Mutating a nanobody against a Solobacterium tetraphosphatase

The target was the bis(5'-nucleosyl)-tetraphosphatase (asymmetrical) of Solobacterium.

Target sequence: MKKEKSCGAIVYRKQEGVIQFLLIHQALGHWTFPKGHVEDGETEQQTAYREIIEETGVEVSFEDGFRVVNTYSPKEDTLKDVIFFLAQPIGGHEEPQPSEVSDVRWLTCVEAHAIITYPSDRALLKKAIDHIRLRGDWKEY

Starting nanobody, numbered sequentially along the chain: QVQLQESGGGLVQAGGSLRLSCAASGNIRYVRYMGWYRQAPGKEREFVAAIARSGTALYADSVKGRFTISRDNAKNTVYLQMNSLKPEDTAVYYCASGSRKYWGQGTQVTVSS

All structures and binding effects described here were predicted by computation, and none was measured.

The first design, p.Leu58Ile, ranked lower than the starting nanobody, which remained the template. Leucine and isoleucine at this CDR2 position both packed against Tyr49 on a target helix. Isoleucine branches closer to the backbone and may have fitted less comfortably, but the contacts did not explain the difference.

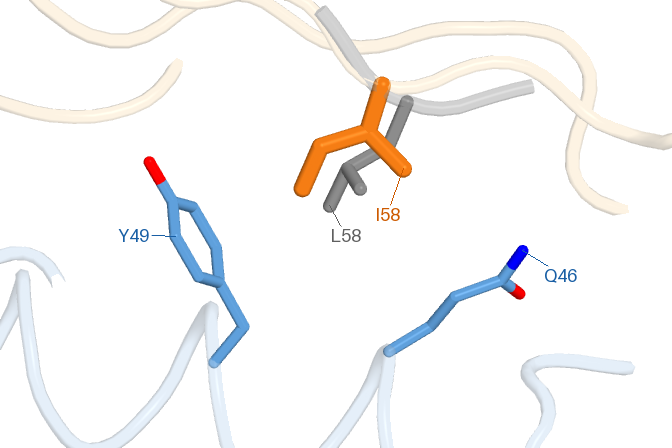
The p.Leu58Ile site near target Gln46 and Tyr49, with the old side chain gray, the new one orange and target residues blue. Throughout, dashed lines are the polar contacts of just the one model drawn; the discussion ignores those that don't recur across predictions.

The predicted effect of p.Thr56Asn, also in CDR2, was positive. Asparagine kept threonine's hydrogen bond to Glu59 on a target strand and also packed against target Ile90, suggesting that its longer reach suited the site. Contacts shifted elsewhere too: binder Arg53 replaced Arg29 in a salt bridge to target Glu95, for example. This design became the template.

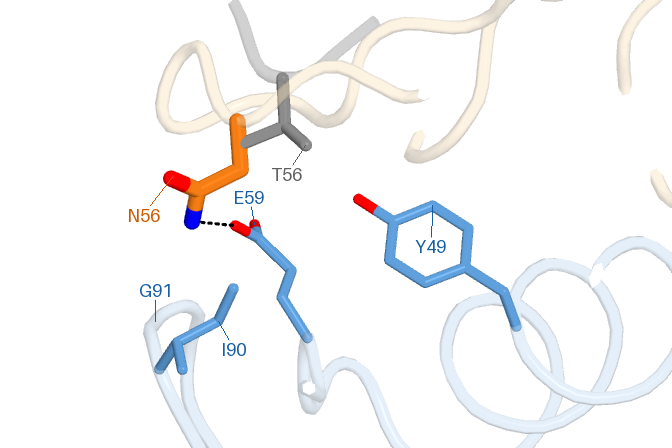
The p.Thr56Asn site with target Tyr49, Glu59 and Ile90.

With p.Ser54Lys, the nanobody was predicted to bind far worse. Ser54 in CDR2 had also been hydrogen-bonded to target Glu59, and the mutant could not be placed reliably on the target. Although lysine complements glutamate in charge, it was probably too long to replace a close hydroxyl contact.

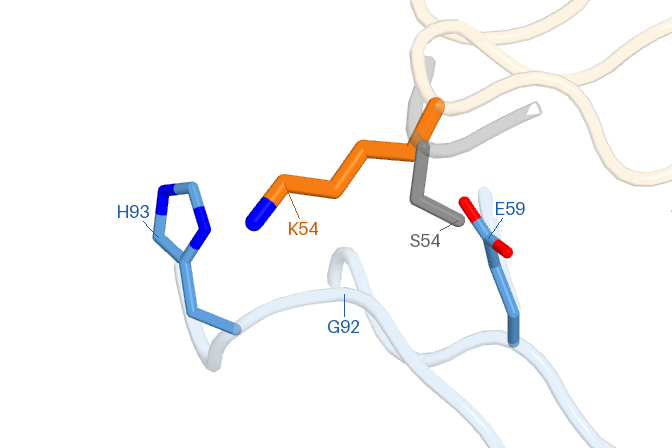
The p.Ser54Lys site with target Glu59, Gly92 and His93.

The combination p.Tyr30Ile/p.Tyr33Asp/p.Gly98Phe was computed to be strongly unfavorable and gave no dependable complex. In the template, Tyr30 of CDR1 and Gly98 of CDR3 only grazed target Glu95 and Glu54, respectively, whereas Tyr33 of CDR1 lay against target Tyr49, Arg50 and Ile53. Exchanging that ring for a small charged group could have been costly, as could adding bulk at position 98, but the effects were not separable.

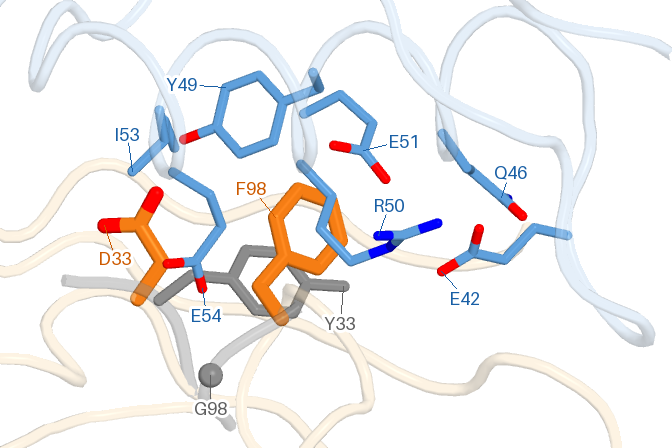
The p.Tyr33Asp and p.Gly98Phe mutations laid onto the template's pose, near target Tyr49, Arg50, Ile53 and Glu54.

The single mutation p.Gly98Gln ranked far lower than the template. Glycine's light contact with target Glu54 gave way to a model with no settled binding position. A residue with few contacts can still matter: glycine may have allowed a close approach to the helix, or a loop shape that larger residues disfavor.

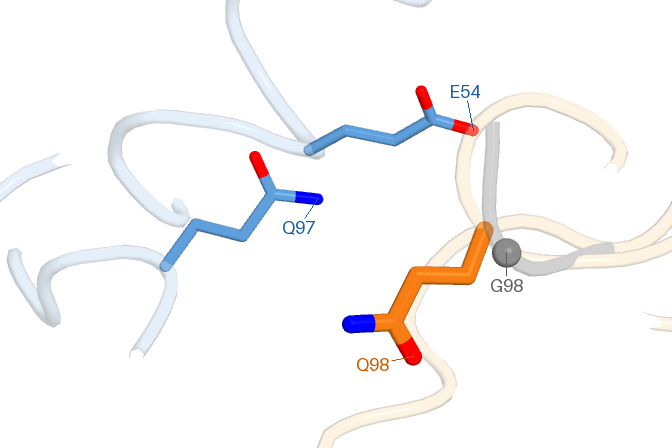
The p.Gly98Gln site with target Glu54 and Gln97.

In CDR1, p.Ile28Thr was predicted to be harmful and was not kept. Neither residue touched the target consistently, so the contacts offered no explanation.

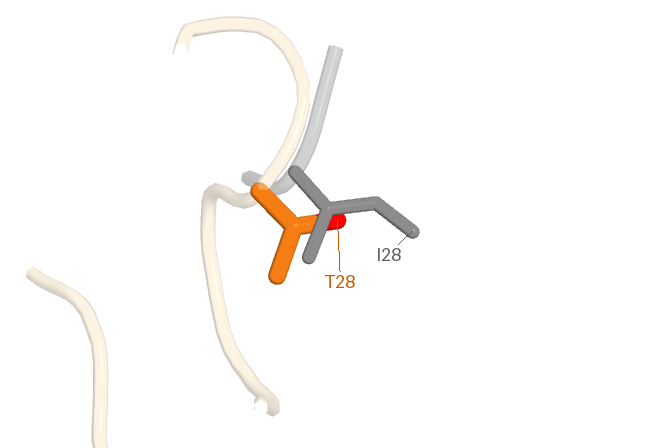
The p.Ile28Thr site, with no target residue close enough to be drawn.

For p.Arg100Thr in CDR3, the predicted effect was strongly negative. Arg100 had formed salt bridges with Asp40 and Glu42 in an acidic target loop, hydrogen-bonded to the Asp40 backbone and packed against Glu39. Threonine, short and neutral, made no lasting contact. The attraction to this loop apparently outweighed any repulsion between Arg100 and the nearby target Arg50.

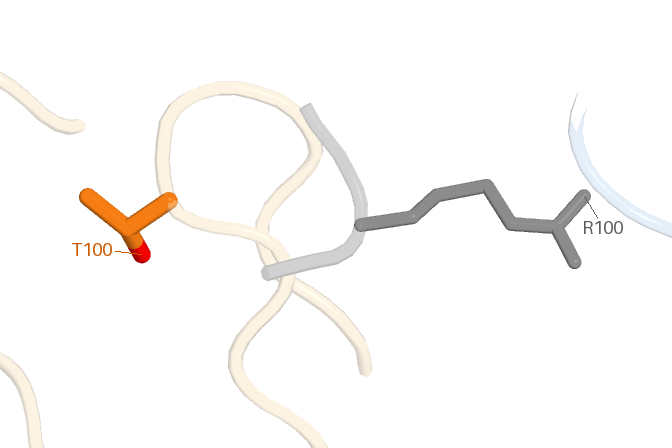
The p.Arg100Thr site with the old binder laid onto the new pose and no target residue close enough to be drawn.

The CDR2 design p.Ala52Thr/p.Asn56Phe/p.Leu58Pro was predicted to bind much worse, and its position on the target was uncertain. In the template, Ala52 had rested against target Glu59, Asn56 had hydrogen-bonded to it, and Leu58 had covered target Gln46 and Tyr49. Crowding, a lost hydrogen bond or distortion of the backbone by proline could each have contributed.

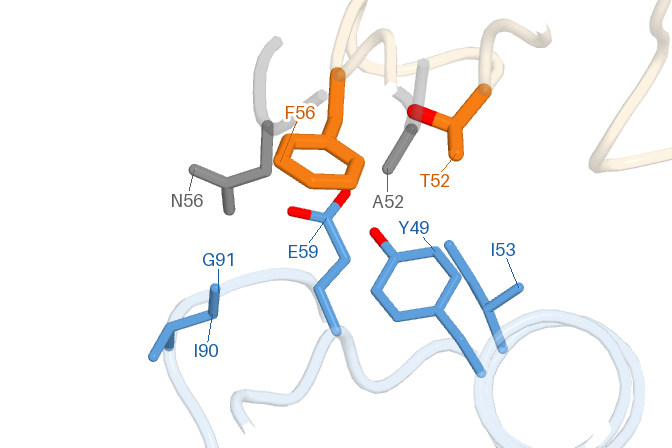
The p.Ala52Thr and p.Asn56Phe sites with target Tyr49, Ile53, Glu59 and Ile90.

The mutation p.Leu58Phe was predicted to be harmless but of no benefit, so leucine stayed. Phenylalanine retained the packing on target Tyr49 but not on Gln46, while other contacts came and went, mainly in CDR1. Taken with the isoleucine result, this suggested that the position tolerated extra size better than branching next to the backbone.

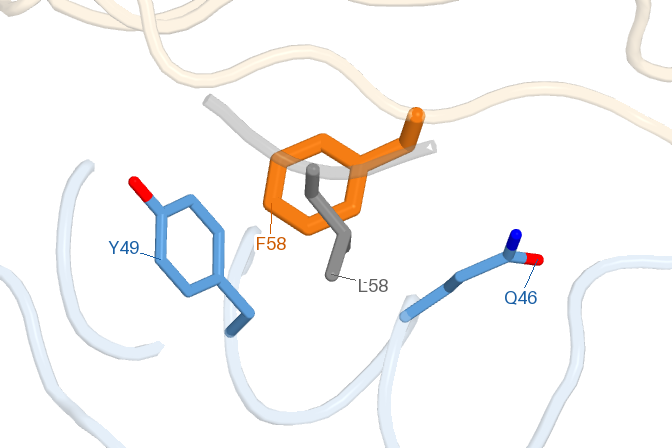
The p.Leu58Phe site with target Gln46 and Tyr49.

The design p.Tyr33Pro/p.Ser54Tyr/p.Asn56Arg ranked far below the template, with no credible binding arrangement. It removed the ring that packed on target Tyr49, Arg50 and Ile53 and replaced both small hydrogen-bond partners of target Glu59 with large residues. No single mutation could be blamed.

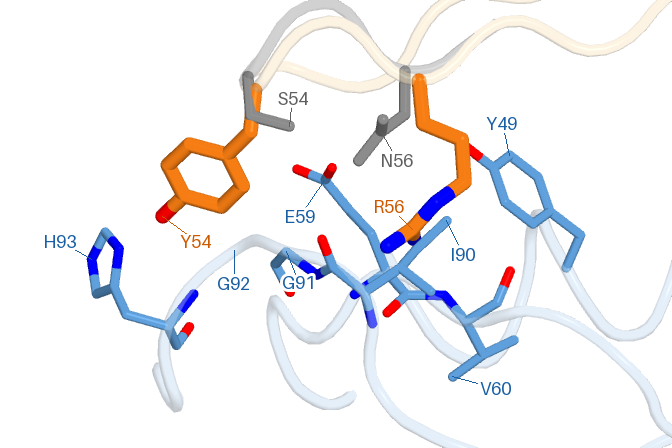
The p.Ser54Tyr and p.Asn56Arg mutations laid onto the template's pose, near target Tyr49, Glu59 and Ile90.

The set p.Tyr33Asn/p.Asn56Tyr/p.Gly98Ser was computed to be unfavorable. The modelled nanobody moved to another surface, where Asn33 hydrogen-bonded to target Asp137 and Trp138, Tyr56 packed against target Lys127, Asp130, His131 and Leu134, and Ser98 brushed Trp138. These contacts evidently did not make up for leaving the site around target Tyr49 and Glu59, and the template was retained.

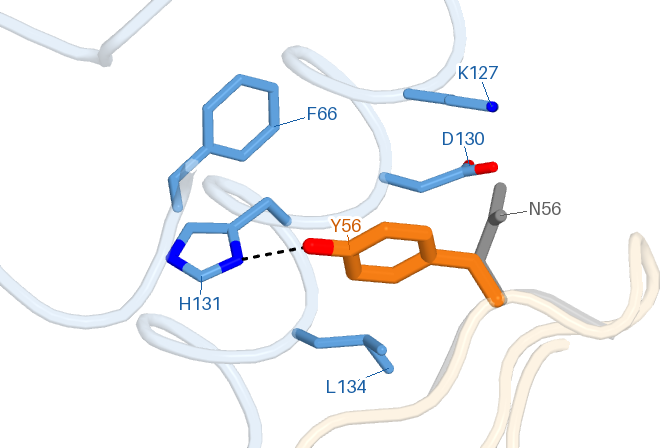
The p.Asn56Tyr site with the old binder laid onto the new pose, near target Lys127, Asp130, His131 and Leu134.

Back in CDR1, p.Tyr30Arg was predicted to be helpful. Where tyrosine had only skimmed Glu95 in a target loop, arginine formed a salt bridge with it and packed against target Pro98. A long, positive side chain plausibly suited this acidic spot. The backbone of binder Asn56 also gained a hydrogen bond to target Tyr49, and the design became the new template.

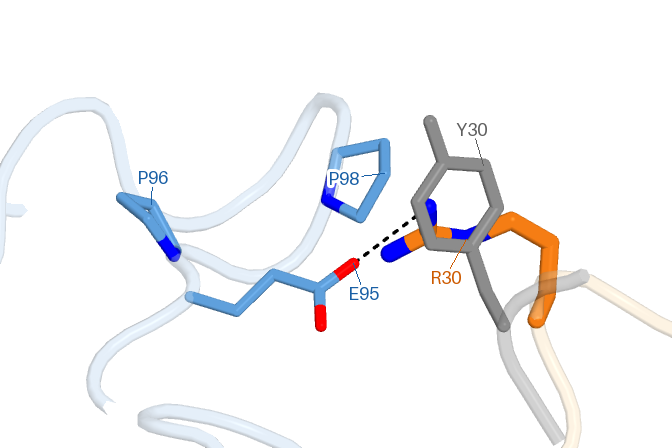
The p.Tyr30Arg site with target Glu95, Pro96 and Pro98.

On that template, p.Asn56Phe alone ranked much lower and yielded no trustworthy complex. Asparagine had hydrogen-bonded to target Glu59 and, through its backbone, to Tyr49, while touching Ile90. Phenylalanine has no side-chain donor for the glutamate and may also have been too bulky, despite the hydrophobic isoleucine nearby.

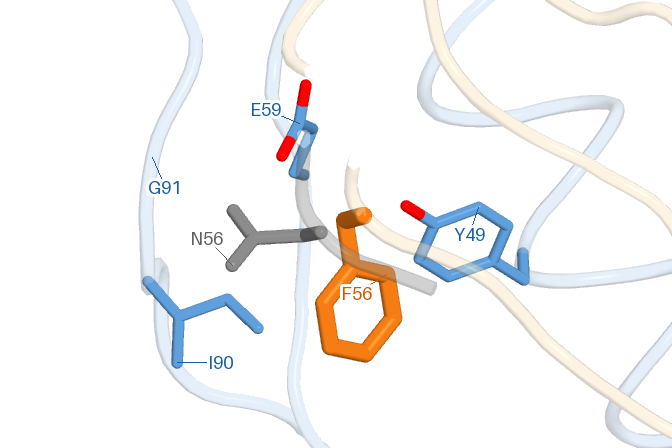
The p.Asn56Phe site with target Tyr49, Glu59 and Ile90.

The CDR1 mutation p.Arg32Thr was predicted to be very harmful. Arg32 had formed a salt bridge with target Glu95 and hydrogen bonds to the backbone of target Ile53, Glu54, Glu95 and Pro96, bridging the end of a helix and a loop. With threonine, no convincing placement remained, probably because it lacked the reach, charge and multiple donors of arginine.

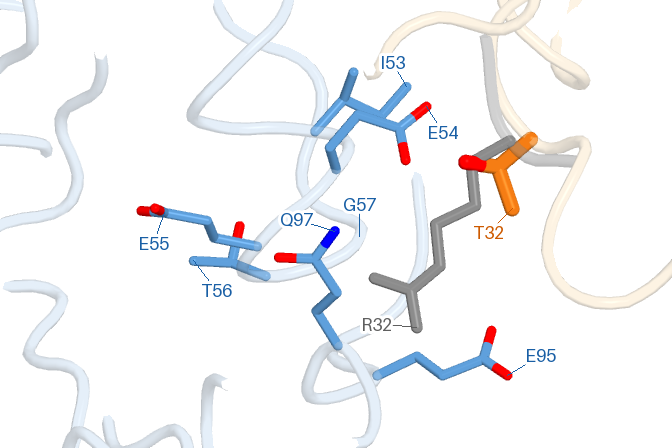
The p.Arg32Thr site with target Ile53, Glu54, Gly57 and Glu95.

The design p.Ile28Thr/p.Arg30Tyr/p.Tyr33Met was predicted to bind better and replaced the template. Thr28 again made no consistent contact. The restored Tyr30 packed on target Glu95 and Pro98, and its backbone hydrogen-bonded to Gln97; its salt bridge was gone, but binder Arg29 regained one to Glu95. Met33 kept the packing on target Tyr49, Arg50 and Ile53 and added a backbone hydrogen bond to Glu54. This sequence differed from the earlier, lower-ranked p.Ile28Thr design only at position 33, which pointed to methionine as the source of the gain. Its flexible chain may have fitted the helix better than a rigid ring.

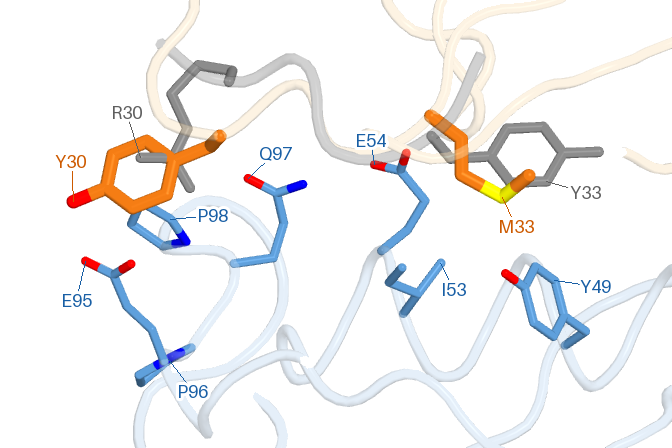
The p.Arg30Tyr and p.Tyr33Met sites with target Tyr49, Ile53, Glu54, Glu95 and Pro98.

That design was the best overall. It carried p.Ile28Thr/p.Tyr33Met/p.Thr56Asn relative to the starting nanobody, ranked far higher than it and had a confidently predicted interface.

Final sequence: QVQLQESGGGLVQAGGSLRLSCAASGNTRYVRMMGWYRQAPGKEREFVAAIARSGNALYADSVKGRFTISRDNAKNTVYLQMNSLKPEDTAVYYCASGSRKYWGQGTQVTVSS

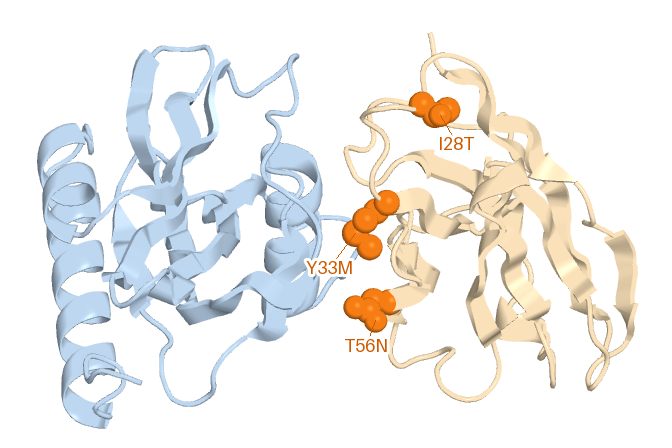
The whole final complex, with the target pale blue, the binder pale orange and side chains that differ from the start as orange spheres.

Against this target, the predictions favored a binder with arginine at two anchoring positions: 32, facing target Glu95 and the backbone around Ile53 and Glu54, and 100, facing the acidic loop from Glu39 to Glu42. The target helix bearing Tyr49 and Ile53 was best served by hydrophobic packing from methionine at binder position 33 and leucine or phenylalanine at 58. Target Glu59 called for small, neutral hydrogen-bond donors, with serine at binder position 54 and asparagine at 56. Position 30 accommodated tyrosine or arginine, the latter preferred in a direct comparison, and position 98 was best left as glycine. The predictions argued against shortening either anchoring arginine, placing bulky residues at 54, 56 or 98, and using isoleucine at 58.